# Tuning a nanobody against the ribonuclease P protein

The target is the protein component of ribonuclease P, the enzyme that trims the 5′ ends of precursor tRNAs.

Target sequence: MRRIGNTPILKENEIKRVFENPKRISSDSFILLYKDGKEKKVAFTVKKGNYRTIVERNRMKRILRKLFVENESEFDKNLNYVFIANRKILTKDIEKLKEEFSDIVKKVKEV

The binder is a nanobody, numbered sequentially along its chain rather than by an antibody scheme.

Starting sequence: DVQLVESGGGLVQPGGSLRLSCAASESIESLFLMAWYRQGPGEQRELVAVIVLDAFTFYADSVKGRFTISRDNAKNMVYLLMSNLRPEDTAVYYCNRSSGSPWGQGTQVTVSS

The site on the target spans helix residues E12, I15, K16, F19 and E20, strand residues R24, I31, L33, T45, V46 and I84, and loop residues N21, P22, K47 and K48. All structures and binding effects here are computed, not measured. Each variant is built on, and compared with, the baseline: the best design so far.

## 1. F32→W + V50→Y

With F32→W + V50→Y, the binder is predicted to underperform the baseline. In the starting design, F32 of CDR1 lies against target R24, I31 and L33, while V50 of CDR2 meets target F19. Both replacements are larger, so crowding is possible, but the variant has no reliable pose to show it.

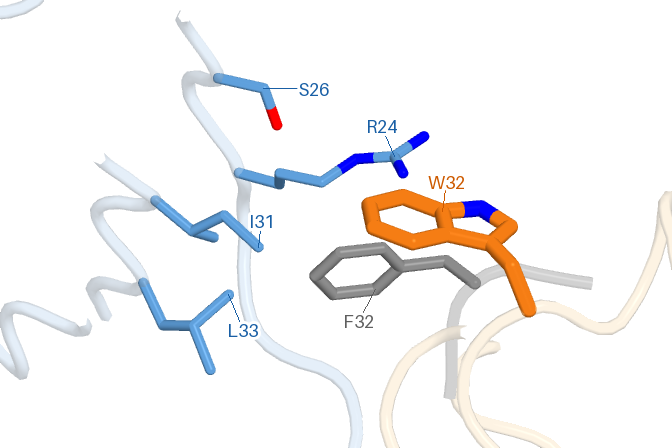
F32→W near target R24, I31 and L33, overlaid on the earlier pose, with the old side chain gray, the new one orange and target residues blue. The close-ups each come from a single predicted structure, whose polar contacts are dashed; some don't hold up in repeat predictions, and the text doesn't count them.

## 2. V52→F + F58→H

The modelled interaction suffers greatly with V52→F + F58→H, both in CDR2. V52 only grazes target I31, whereas F58 covers target I15, K16 and F19. No dependable pose emerges. Histidine may be too polar for that greasy patch, or phenylalanine too bulky at 52.

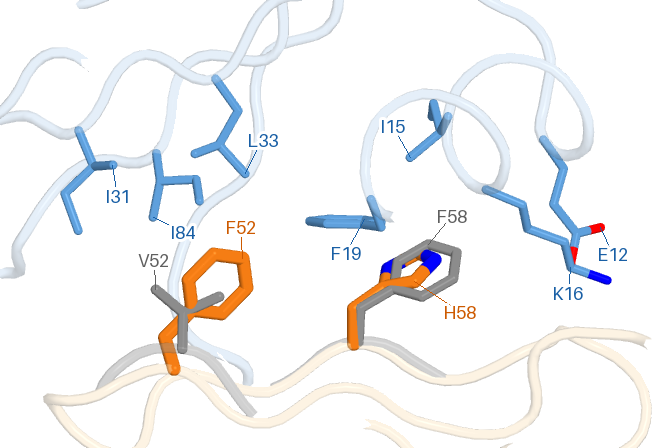
V52→F + F58→H overlaid on the earlier pose, near target I15, K16, F19 and I31.

## 3. F56→L + S99→A

After F56→L + S99→A, the interface is predicted to be less stable. F56 of CDR2 nestles among target F19, T45, V46, K47 and I84, while S99 of CDR3 just brushes target N21. The variant's placement is uncertain, but leucine plausibly fills less of the space than the ring does.

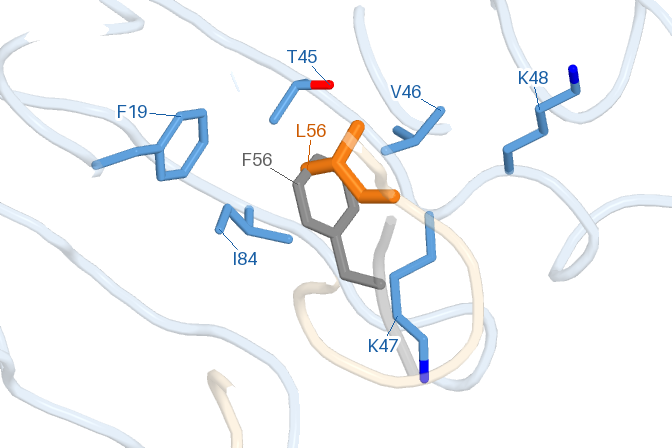
F56→L among target F19, T45, V46, K47 and I84.

## 4. F32→W + F56→L

On trying F32→W + F56→L, predicted binding drops. Both of the original phenylalanines lie against the target, and their replacements yield no trustworthy pose. Leucine at 56 has now fared poorly with different partners, which casts suspicion on it without isolating it.

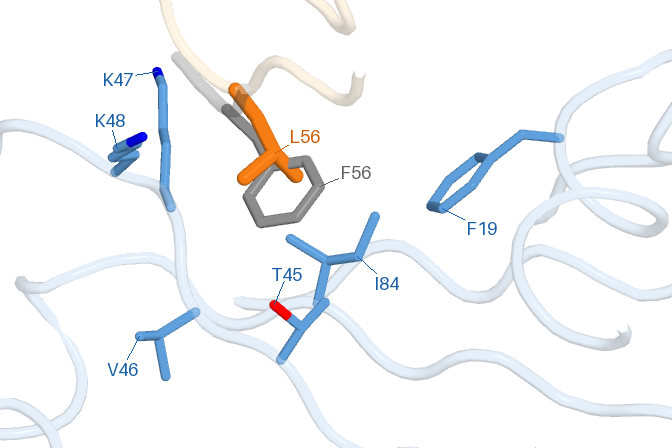
F56→L beside target F19, T45, V46, K47 and I84.

## 5. L33→V + G100→R

As a result of L33→V + G100→R, predicted affinity is lost. The binder's L33, in CDR1, lightly touches target F19 and P22, and G100 of CDR3 skims target N21. Valine shortens the reach, while arginine adds bulk and charge to a flexible spot. With no clear pose, the cause stays open.

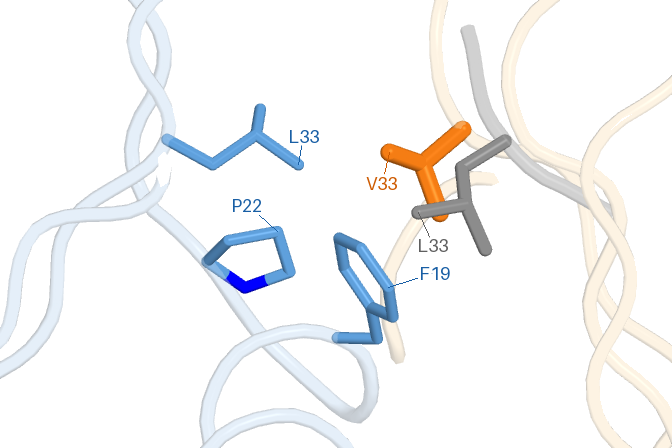
Binder L33→V near target F19, P22 and L33.

## 6. F32→W + L53→D

With F32→W + L53→D, the binder is predicted to outperform the baseline by a wide margin. W32 keeps contact with target R24 and L33 and trades I31 for P22. In CDR2, L53 hardly reaches target I31, but D53 forms a salt bridge with target R24.

The pair may work together, with the indole resting along the arginine while the carboxylate answers its charge. Neither is tested alone, and both enter the baseline.

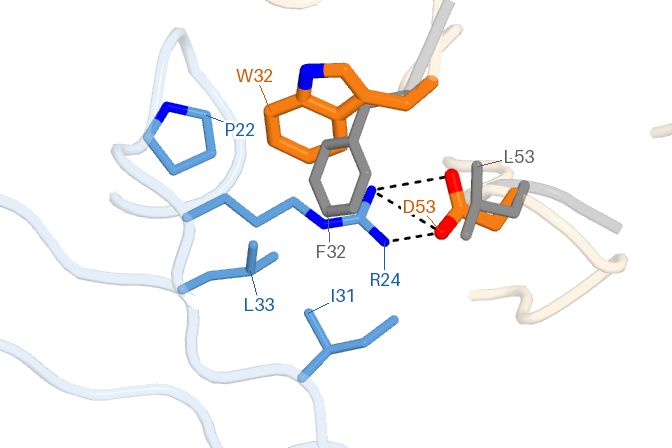
F32→W + L53→D with target P22, R24, I31 and L33.

## 7. D53→E + D54→K

The modelled interaction is essentially unaffected by D53→E + D54→K in CDR2. E53 preserves the salt bridge to target R24, adds a hydrogen bond to S26 and leans on I31. Position 54 has no lasting target contact either way, and binder F56 loses touch with target K47. Either acid seems able to serve R24, and the baseline is retained.

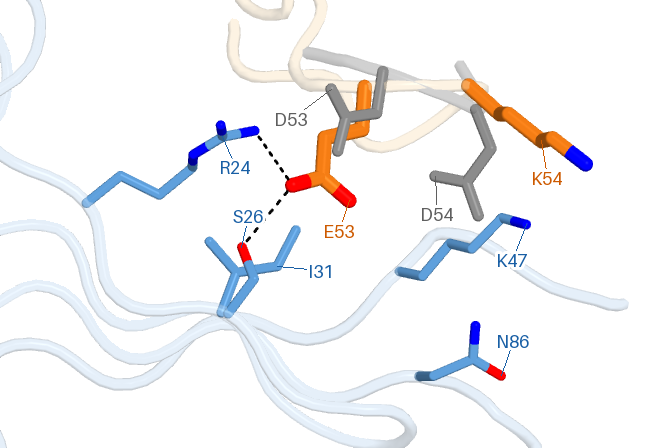
D53→E + D54→K with target R24, S26, I31 and K47.

## 8. M34→L + S99→A

After M34→L + S99→A, the interface is predicted to be more stable. Position 34, in CDR1, makes no persistent target contact before or after. Where S99 only brushes target N21, A99 makes a backbone hydrogen bond with it. Alanine may help CDR3 settle, or leucine may act indirectly through the fold. Both are carried forward.

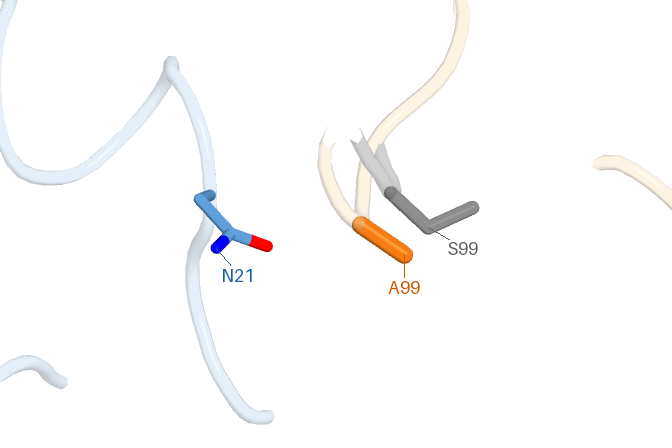
S99→A next to target N21.

## 9. D53→T + F56→D

On trying D53→T + F56→D, predicted binding drops steeply, and no convincing pose remains. Threonine cannot replace D53's salt bridge to target R24. Aspartate at 56 puts a small, charged group where a ring meets target F19, V46 and I84. Either change could be costly.

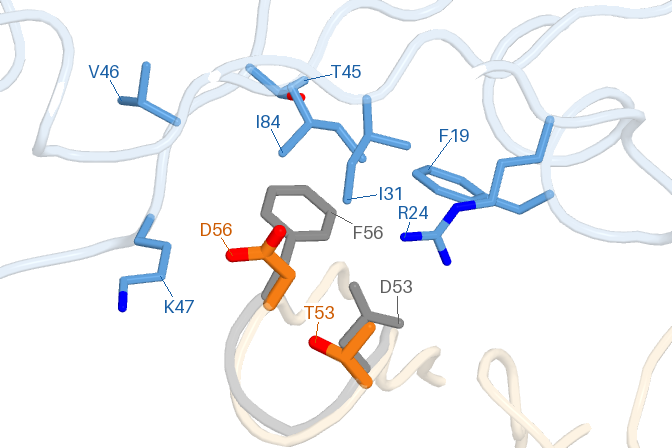
D53→T + F56→D overlaid on the earlier pose, near target F19, R24, V46, K47 and I84.

## 10. F58→A

As a result of F58→A, much predicted affinity is lost. Alanine strips away the ring that covers target I15, K16 and F19, and the binder can no longer be placed reliably. This lone mutation suggests that covering the hydrophobic face of the helix is central to the interface.

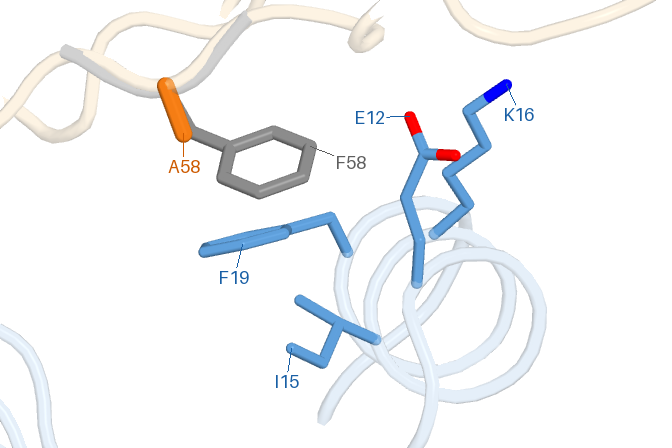
F58→A overlaid on the earlier pose, beside target E12, I15, K16 and F19.

## 11. L33→Y

With L33→Y, the binder is predicted to fall far short of the baseline. The leucine rests on target P22. Tyrosine contacts target F19, N21 and P22 and hydrogen-bonds to the backbone of F19 and N21. In the framework, binder L47 gains contact with target E20, while D61 loses its backbone hydrogen bond to target E12.

These contacts do not readily explain so large a decline, though the distant changes hint that the ring shifts the whole binder. More contacts need not mean a better fit.

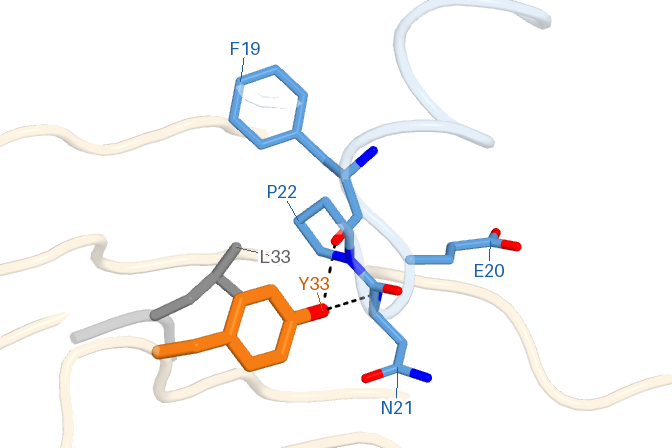
Binder L33→Y with target F19, E20, N21 and P22.

## 12. V50→I + A99→Y

The modelled interaction suffers badly with V50→I + A99→Y. V50 sits against target F19, and A99 makes the backbone hydrogen bond to target N21. Both mutations add bulk at close quarters, which may prevent a snug approach, but no firm pose is available to check this.

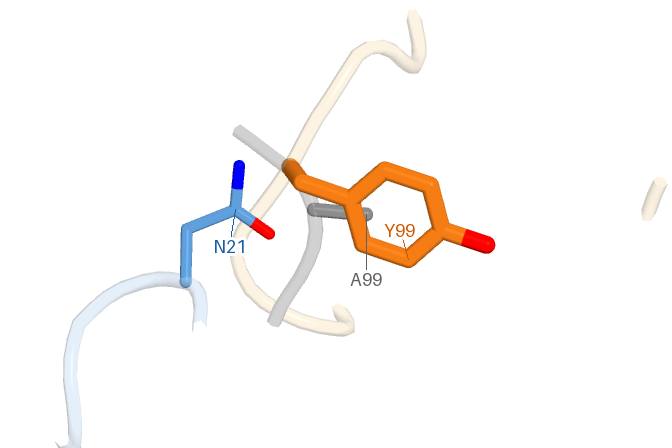
A99→Y beside target N21.

## 13. D53→W + F56→Y

After D53→W + F56→Y, the interface is predicted to be far less stable. Tryptophan removes the charge that pairs with target R24, and tyrosine brings a hydroxyl toward the largely nonpolar surroundings of F56. The pose is unresolved, and the two effects cannot be separated.

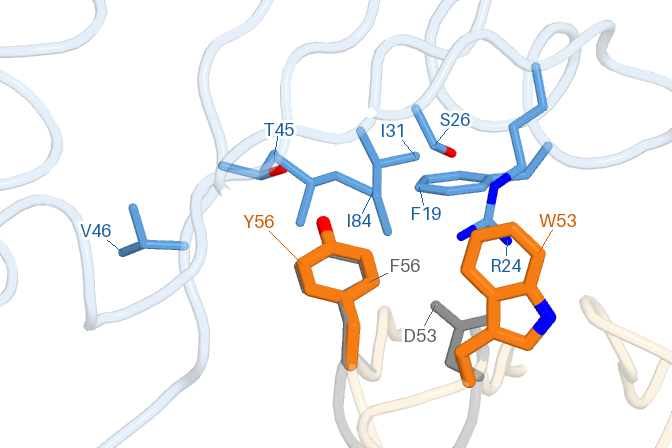
D53→W + F56→Y overlaid on the earlier pose, near target F19, R24, I31, V46 and I84.

## 14. F56→W

On trying F56→W, predicted binding drops. Tryptophan keeps target K47 and I84 and reaches N86, but gives up F19, T45 and V46. The larger ring apparently cannot sit where phenylalanine does, so being aromatic is not enough here.

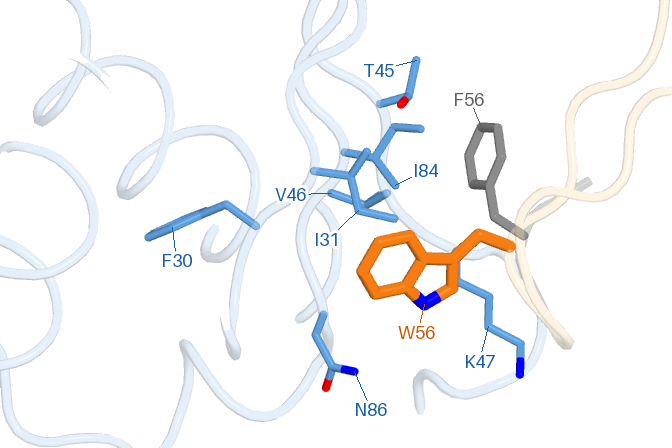
F56→W with target T45, V46, K47, I84 and N86.

## 15. D53→N + A55→I

As a result of D53→N + A55→I, predicted affinity is lost. Asparagine resembles aspartate in shape but is neutral, and the salt bridge gives way to faint contact with target R24 and I31. At 55 in CDR2, isoleucine touches target K47 just as alanine does. The missing charge is the likelier cause.

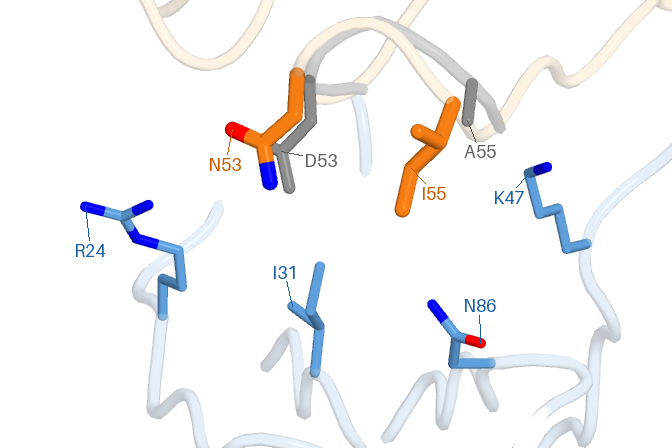
D53→N + A55→I with target R24, I31 and K47.

## 16. D53→E + F56→Y

With D53→E + F56→Y, the binder is predicted to underperform the baseline severely. E53 keeps the salt bridge to target R24 and touches I31. Y56 retains target T45, V46, K47 and I84 but loses F19. Since glutamate is tolerated in variant 7, suspicion falls on the tyrosine, whose hydroxyl may displace the ring.

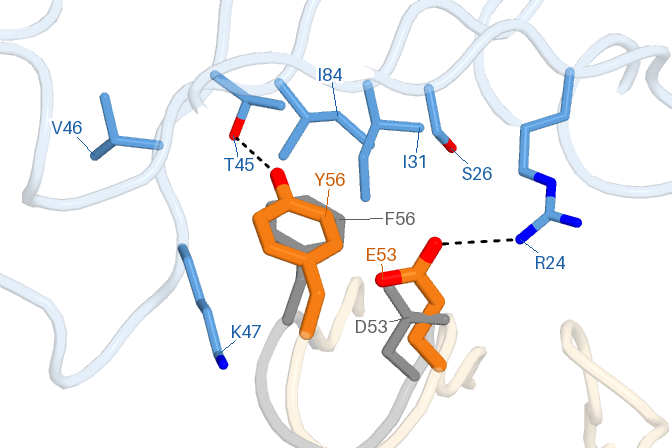
D53→E + F56→Y with target R24, I31, T45, V46, K47 and I84.

## 17. V52→N

The modelled interaction suffers heavily with V52→N, leaving no credible pose. V52 makes only glancing contact with target F19, R24 and I31, yet it matters. A polar amide may be poorly accommodated there, or the branched valine may support the shape of CDR2.

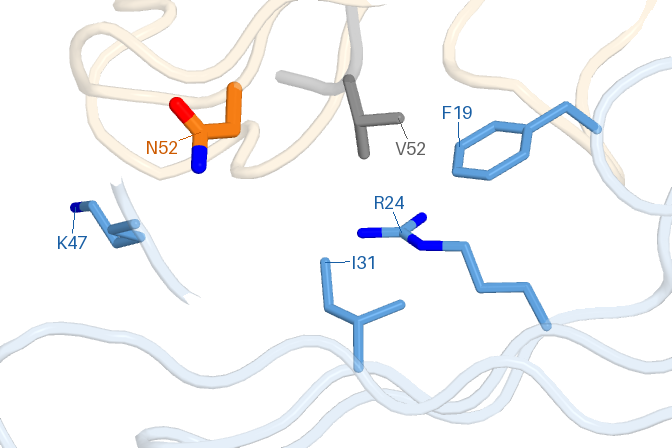
V52→N near target F19, R24, I31 and K47.

## 18. A55→D

After A55→D, the interface is predicted to be more stable. Aspartate keeps alanine's contact with target K47 and adds a salt bridge to it. Isoleucine here, in variant 15, offered only nonpolar contact, so complementing the lysine's charge is the likely benefit. D55 joins the baseline.

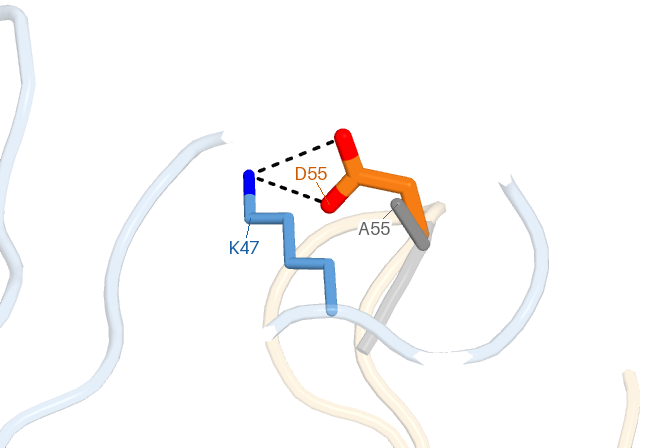
A55→D beside target K47.

## 19. D53→Y + F56→H

On trying D53→Y + F56→H, predicted binding drops sharply. Tyrosine forfeits the charge pairing with target R24, and histidine offers a smaller, more polar ring to the patch around target F19 and I84. With no settled pose, their shares of the loss are unknown.

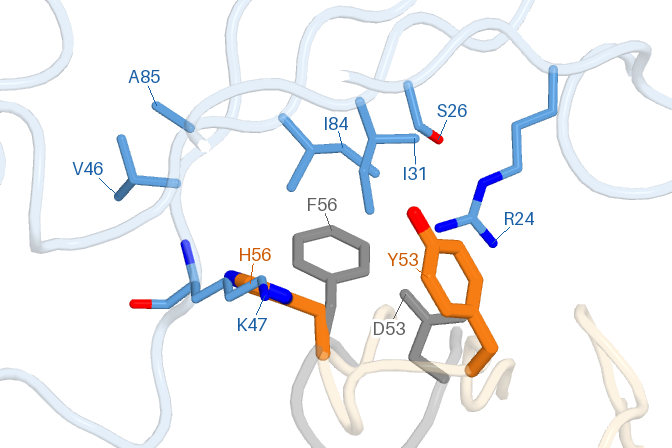
D53→Y + F56→H overlaid on the earlier pose, near target R24, I31, V46, K47 and I84.

## What this target wants

The best design overall is variant 18, carrying F32→W + M34→L + L53→D + A55→D + S99→A. It is predicted to bind far better than the start, with a confidently modelled interface.

Final sequence: DVQLVESGGGLVQPGGSLRLSCAASESIESLWLLAWYRQGPGEQRELVAVIVDDDFTFYADSVKGRFTISRDNAKNMVYLLMSNLRPEDTAVYYCNRSAGSPWGQGTQVTVSS

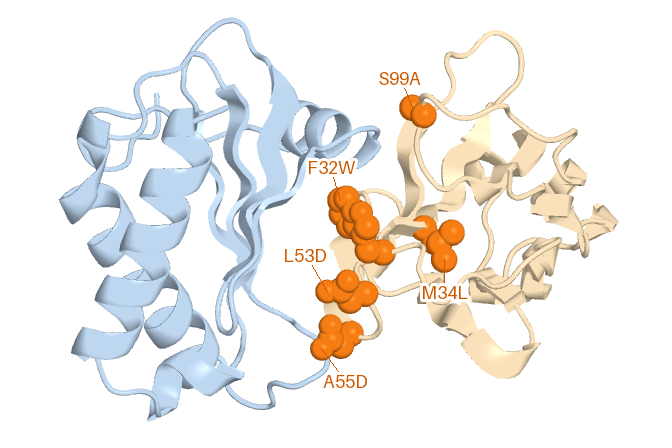
The final complex, with the target pale blue, the binder pale orange and the side chains that differ from the start as orange spheres.

The predictions favor a hydrophobic center around target F19. Binder F56 covers it along with T45, V46, K47 and I84, F58 covers it along with I15, and V50 lies against it. Keep both phenylalanines, since every variant that replaces either fares worse. Small nonpolar residues appear best at 50 and 52.

Around that center, the predictions favor acids facing the target's basic residues: aspartate, or probably glutamate, at 53 for R24, and aspartate at 55 for K47. In the final model, framework E46 also pairs with target K16, while Y37, L47 and D61 meet target E20, K16 and E12, respectively. None of these framework positions is tested.

At the edge, binder W32 lies against target P22, R24 and L33, though it helps only in the variant that also brings D53. Binder L33 rests on P22, and A99, introduced with L34, now makes its backbone hydrogen bond with target E20.

The predictions argue against removing the charge at 53, changing the rings at 56 and 58, or placing asparagine at 52 or tyrosine at 33. Extra bulk at 50 and 99 also looks unfavorable, though it is seen only in paired mutations.